# A minibinder against a halobacterial quinol monooxygenase

The starting design is an 81-residue helical minibinder set against a quinol monooxygenase from Halobacteria.

Target: MWPELSKIVLHASFPIDPDRRDEALELVDDLVEQSQAEDGMIEYRATTDVQDSNVIRFFEQYEDAEAFESHTETAHFQEFEAALPDLLAGEPEVIRFDIDSATELEL

Starting design: QPSIALTIMVIIASVEYRLRKNNGDKEDLKELREILNNAEELLARWFIENGGADNPRTKRIYERYSSLLKAAKEKLKKKMQ

In silico complex, binder last:
């Protein structure tokens, strides 16, 4: 039985309307910048998909569930939340991972 | 069970996207209505399990997402008319 105090990782994908892509990227750029300043934020990164540049992918890592919950109450999260339905060109996907550890491999 | 906020956000975004793409498929509209009703039940259960009205954070989150779900249901209702 694994402990409930594991770090949280999220992978999310948001297919964006090509006609609204520049608007979406500006909003996401602001979201990333402000999210990286939050307490308990380990990693907050957004990228585009190599095989479809209209898909925005988020990689997020939080110290714990409290940090993630606090993120969802921020103005920048709620601003993105409010805009998202009108920006979409496909169904979003979000997967949460509760992890025990993360190790950067030495090369 | 993860963040209720993220769960409801994804549900609403998905439902509203499918509403925009709906071309008169009544079965799809009924499915979307059921999804929103289930999201309301999920939010209500979360509220009770997280301290209800006695927890200011829980109350604030509930009020926000209850309002957003109601707005989504209004859009669906208009589409079904």
């Amino acid at each position: 039985m694994w402990p409930e105090l594991s770090k949280i990782v999220l992978h999310a994908s948001f297919p964006i309307d090509p006609d609204r892509r520049d608007e979406a990227l500006e909003l996401v750029d602001d979201l990333v910048e402000q999210s990286q300043a939050e307490d308990g934020m380990i990693e907050y990164r957004a990228t585009t998909d190599v095989q479809d540049s209209n898909v925005i992918r988020f990689f997020e890592q939080y110290e714990d569930a409290e940090a993630f919950e606090s993120h969802t109450e921020t103005a920048h999260f709620q601003e993105f939340e409010a805009a998202l339905p009108d920006l979409l060109a496909g169904e979003p996907e979000v997967i949460r991972f509760d992890i025990d550890s993360a190790t950067e491999l030495e090369l | 069970q993860p963040s209720i906020a993220l769960t409801i956000m994804v549900i609403i975004a998905s439902v509203e996207y499918r509403l925009r793409k709906n071309n008169g498929d009544k079965e799809d509209l009924k499915e979307l209505r059921e999804i929103l009703n289930n999201a309301e039940e999920l939010l209500a259960r979360w509220f009770i399990e997280n301290g209800g009205a006695d927890n200011p954070r829980t109350k604030r989150i509930y009020e926000r997402y209850s309002s957003l779900l109601k707005a989504a249901k209004e859009k669906l209702k208009k589409k079904m008319q």

The binder's first helix lays Leu6, Met9 and Val10 on hydrophobic target residues, while its Tyr17 and Arg20 reach the target's stretch from Pro85 to Glu91. Its third helix offers Arg57, Arg60, Arg64 and Tyr65 to a series of target glutamates.

All structures and binding outcomes here are computed, not measured. Every change is in the binder, and each candidate is compared with the baseline, the best design so far.

## The first helix and the amino terminus

Problem: Does p.Glu16Gln make the binder hold the target more tightly or more loosely?

Solution: Neither; predicted binding is about the same. Both side chains rest against target Pro85, a contact that apparently needs no charge.

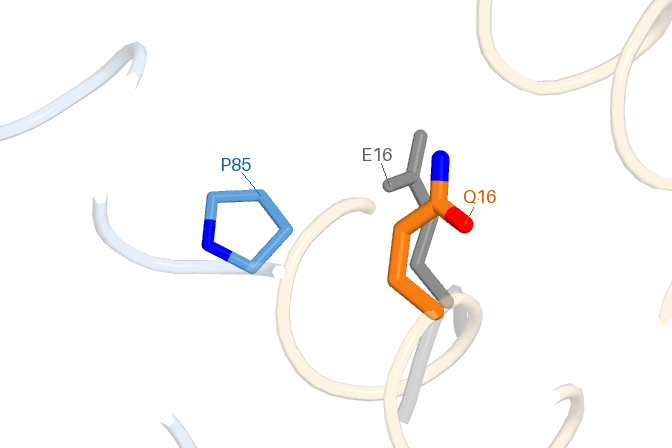
The p.Glu16Gln change beside target Pro85, with the old side chain gray, the new one orange and the target's residues blue. Each close-up shows one of several predicted models, with close polar atoms joined by dashes; the text follows the consensus of the predictions, so the two can differ.

Problem: If we introduce p.Ala5Ser, should we expect improvement?

Solution: No, expect no meaningful difference. Serine, also small, keeps the contact with target Thr72. Contacts elsewhere with target Pro92 and Glu69 lapse without evident cost.

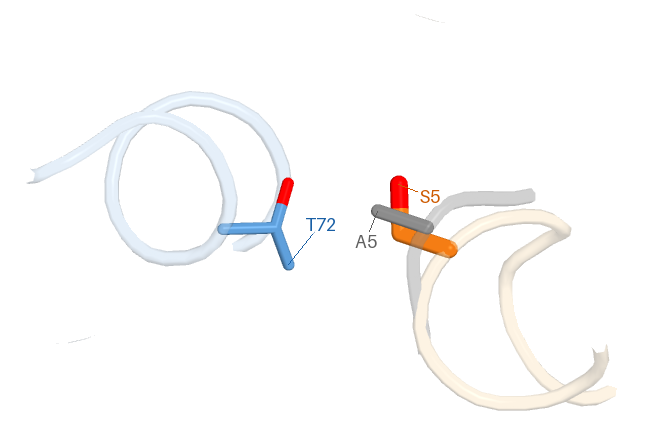
The p.Ala5Ser change beside target Thr72.

Problem: Suppose p.Met9Glu is present. Is this a poorer binder?

Solution: Yes, it is predicted to be far poorer. Methionine lies against target Phe77, Glu81 and Leu84, whereas the glutamate candidate cannot be placed reliably on the target. Burying a negative charge among hydrophobic residues, next to another glutamate, is probably too costly.

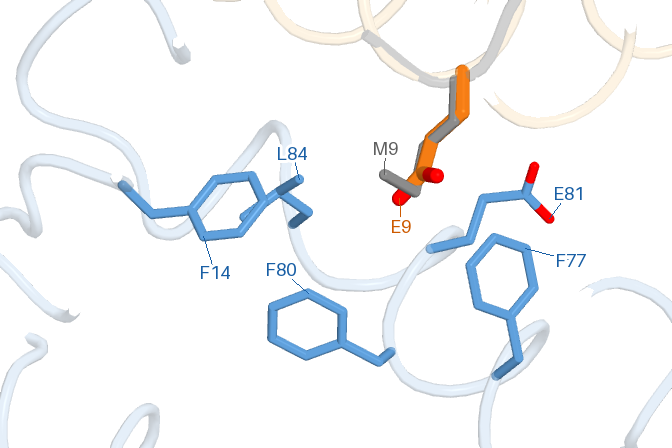
The p.Met9Glu change among target Phe14, Phe77, Phe80, Glu81 and Leu84.

Problem: Do p.Ser3Leu and p.Arg60Gln together tighten or loosen binding?

Solution: Neither, by prediction. Leucine keeps serine's contact with target Phe68 and adds target Arg96. Target Glu73 loses its salt bridge to position 60 and its contact with binder Ile61. The effects may be small, or may cancel.

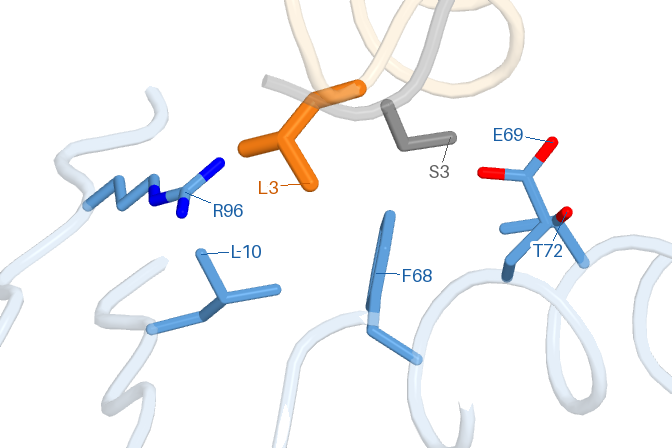
The p.Ser3Leu change near target Phe68, Glu69 and Arg96.

Problem: Should we expect p.Arg20Ile to improve the binder?

Solution: No, expect a decline. Arginine donates hydrogen bonds to the target backbone at Pro85 and Leu88. Isoleucine's side chain cannot, and only grazes target Pro85 and Asp86, which likely explains the loss.

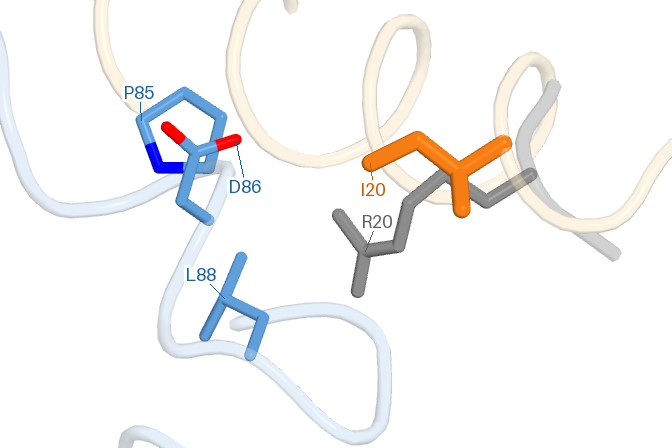
The p.Arg20Ile change beside target Pro85, Asp86 and Leu88.

Problem: Would p.Met9Phe with p.Tyr17Phe make a poorer binder?

Solution: No, a better one is predicted, and both changes enter the baseline. Binder Phe9 keeps target Glu81 and Leu84 and meets Phe80 in place of Phe77. Binder Phe17 still covers the target loop from Leu88 to Glu91 but lacks tyrosine's hydrogen bond to the Ala89 backbone. Binder Arg18 also loses its salt bridge to target Glu91. A ring may suit the aromatic surroundings of position 9, though this candidate does not separate the two changes.

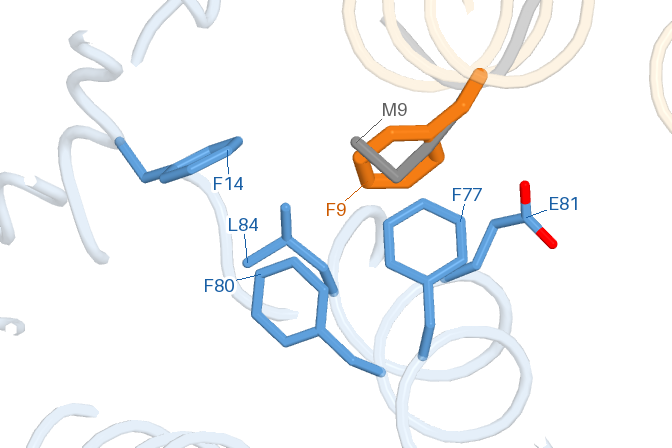
The p.Met9Phe change among target Phe14, Phe77, Phe80, Glu81 and Leu84.

## The second and third helices

Problem: Does the p.Tyr65Val candidate bind more tightly or more loosely than the new baseline?

Solution: More loosely, as modelled. Tyrosine leans on target Glu81 and hydrogen-bonds to it. Valine, short and without a hydroxyl, makes no lasting contact, a plausible cause of the decline. Binder Ala5, Leu6 and Arg60 also lose contacts.

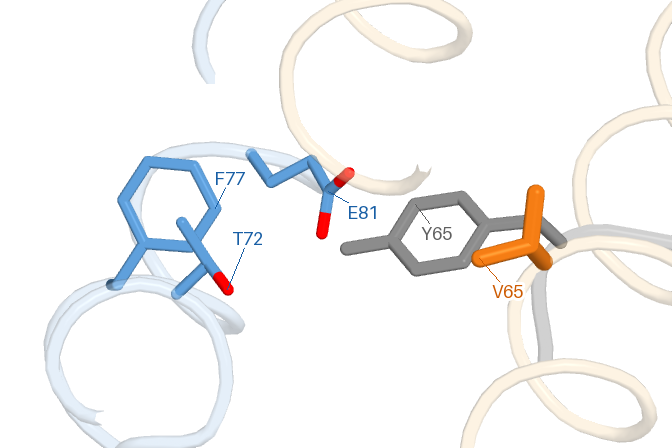
The p.Tyr65Val change near target Thr72, Phe77 and Glu81.

Problem: If we introduce p.Lys30Glu, should binding improve?

Solution: No, expect much the same. Neither residue engages the target from this spot on the second helix, so the reversed charge is probably too distant to matter.

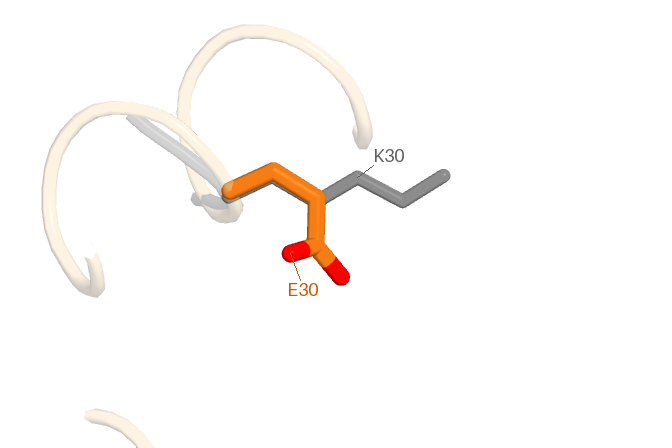
The p.Lys30Glu change, with no target residue near enough to draw.

Problem: Suppose the binder carries p.Leu68Phe. Does it suffer?

Solution: No, it is predicted to be about as good as before. Leucine only brushes target Glu81. The larger ring makes fuller contact, but to no apparent benefit.

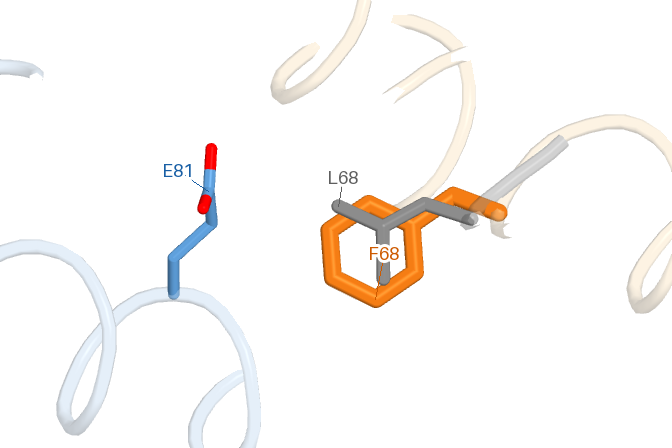
The p.Leu68Phe change beside target Glu81.

## Around the target's loop

Problem: Does p.Glu16Ala strengthen or weaken binding?

Solution: Neither, in the prediction. Alanine removes a negative charge near target Asp86 but gives up most of the contact with target Pro85. Since glutamine was also neutral, position 16 appears tolerant.

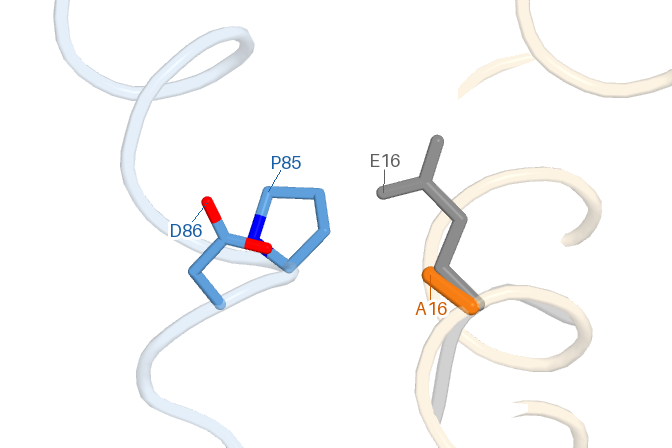
The p.Glu16Ala change beside target Pro85 and Asp86.

Problem: Should we expect a gain from p.Ser3Glu with p.Phe17Tyr?

Solution: No, expect no real shift. Glutamate keeps target Phe68 and adds a salt bridge to target Arg96, while tyrosine restores the hydrogen bond to target Ala89. These polar bonds may only repay the cost of displacing water.

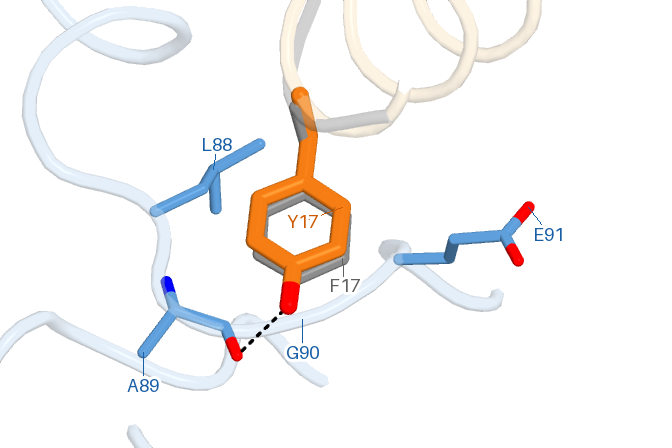
The p.Phe17Tyr change against target Leu88, Ala89, Gly90 and Glu91.

Problem: Would p.Arg20His leave us with a poorer binder?

Solution: Yes, a poorer one is predicted. Arginine's hydrogen bonds to the backbone of target Pro85 and Leu88 disappear, as does its contact with target Asp86. Histidine can donate hydrogen bonds but seems too short to do so here. Together with the isoleucine result, this suggests that both reach and donors matter.

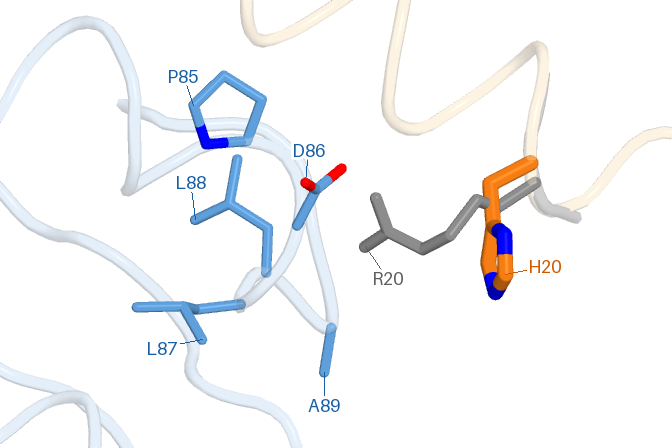
The p.Arg20His change near target Pro85 through Ala89.

Problem: Is binding tighter or looser with p.Phe17Leu?

Solution: Neither; computed binding holds level. Leucine covers the same target residues, Leu88 to Glu91, so a ring seems unnecessary. Binder Lys21 gains a hydrogen bond to the backbone of target Ala89, while binder Ala13, Ser14 and Arg18 lose contacts.

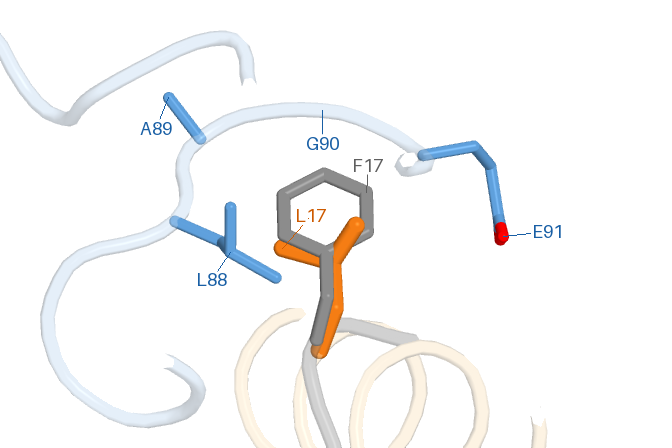
The p.Phe17Leu change against target Leu88 through Glu91.

## The margins of the interface

Problem: If we introduce p.Gln1Leu, should the binder improve?

Solution: No, expect no meaningful difference. Both residues hydrogen-bond to target Arg96 through their own backbone, which presumably leaves the side chain free to vary.

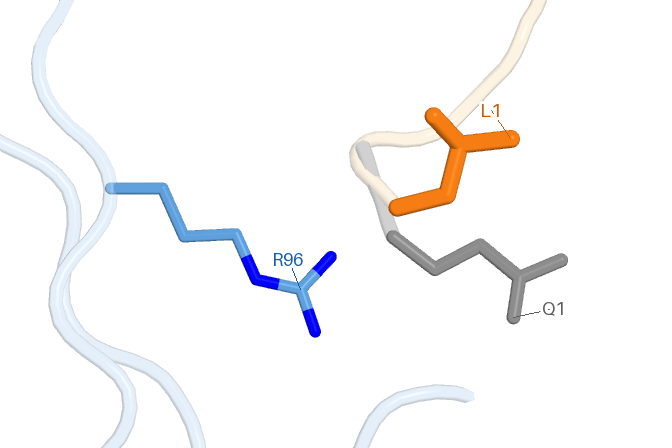
The p.Gln1Leu change beside target Arg96.

Problem: Suppose p.Leu68Met is present. Is the binder poorer?

Solution: No, it is predicted to be better, and this becomes the baseline. Methionine, like leucine, only skims target Glu81, and binder Arg60 loses its salt bridge to target Glu73. The contacts do not explain the gain.

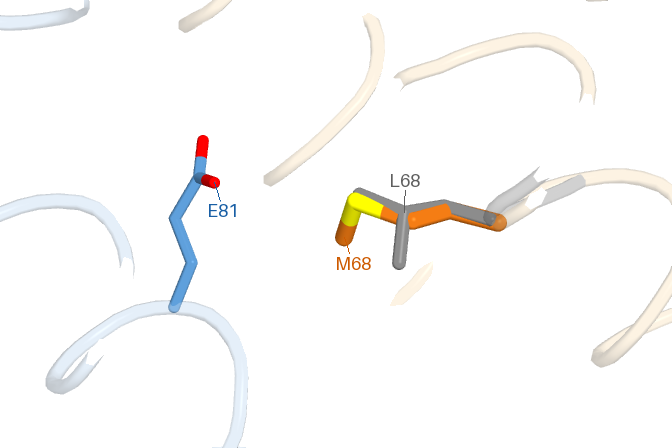
The p.Leu68Met change beside target Glu81.

Problem: Does p.Pro2Ala tighten or loosen the binder's hold?

Solution: Neither; it is expected to bind about as well. Both residues lie at the fringe of target Arg96. The bridge from binder Arg60 to target Glu73 returns without evident benefit.

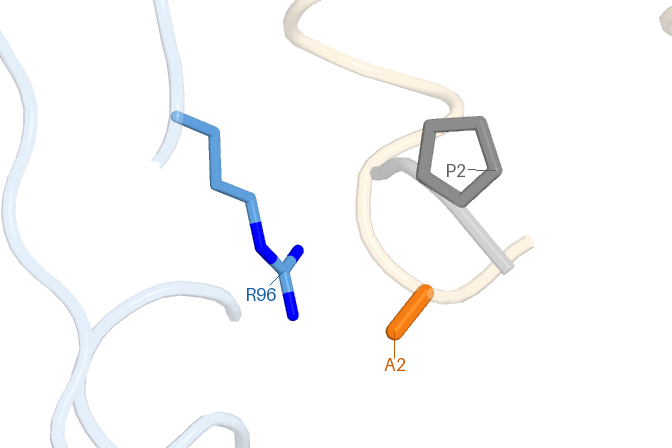
The p.Pro2Ala change near target Arg96, with the old binder laid onto the new pose.

Problem: Should we expect p.Ile8Met to improve the binder?

Solution: Yes, improvement is expected, and the change is kept. Neither residue touches the target consistently, but elsewhere binder Leu6 now meets target Leu10, binder Phe9 meets target Phe77, and binder Met68 settles against target Glu81. The effect may be indirect, through how the helices sit.

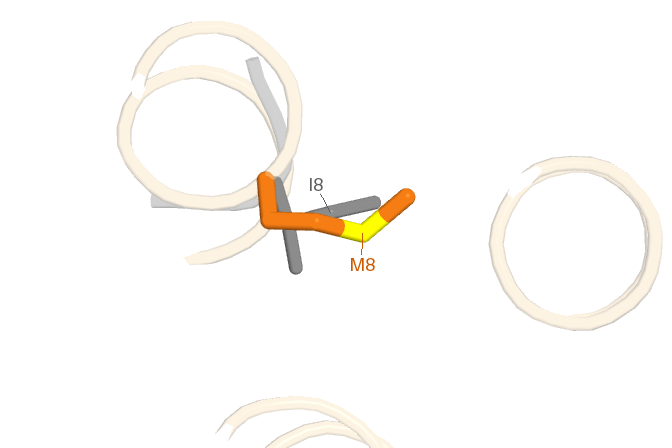
The p.Ile8Met change, with no target residue near enough to draw.

## What the target wants

The best design carries p.Ile8Met, p.Met9Phe, p.Tyr17Phe and p.Leu68Met. It is predicted to bind far better than the start, with a confidently modelled interface.

Final design: QPSIALTMFVIIASVEFRLRKNNGDKEDLKELREILNNAEELLARWFIENGGADNPRTKRIYERYSSMLKAAKEKLKKKMQ

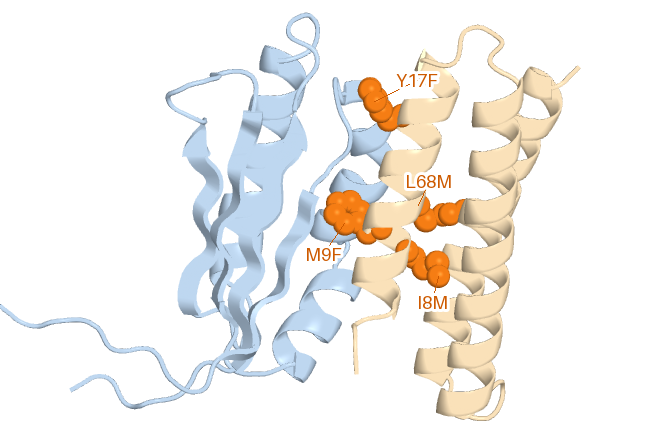
The final complex, with the target pale blue, the binder pale orange and side chains that differ from the start as orange spheres.

The predictions favor a hydrophobic face on the binder's first helix, formed by Leu6, Phe9 and Val10. Position 9 suits a large nonpolar residue, which nestles among target Phe14, Phe77, Phe80 and Leu84. Position 17 can cover the target's loop with phenylalanine, tyrosine or leucine.

Around that face, they favor binder Arg20 reaching the target backbone and binder Tyr65 bonding to target Glu81. Binder Arg57 and Arg64 form salt bridges with target glutamates, though neither is tested by a change, while the bridge from Arg60 looks dispensable. Methionine is favored at binder positions 8 and 68, for less certain reasons.

The predictions argue against a negative charge at position 9 and against shorter side chains that lose the hydrogen bonds at 20 or 65. They show little to gain from the changes tried at the amino terminus or at positions 5, 16 and 30.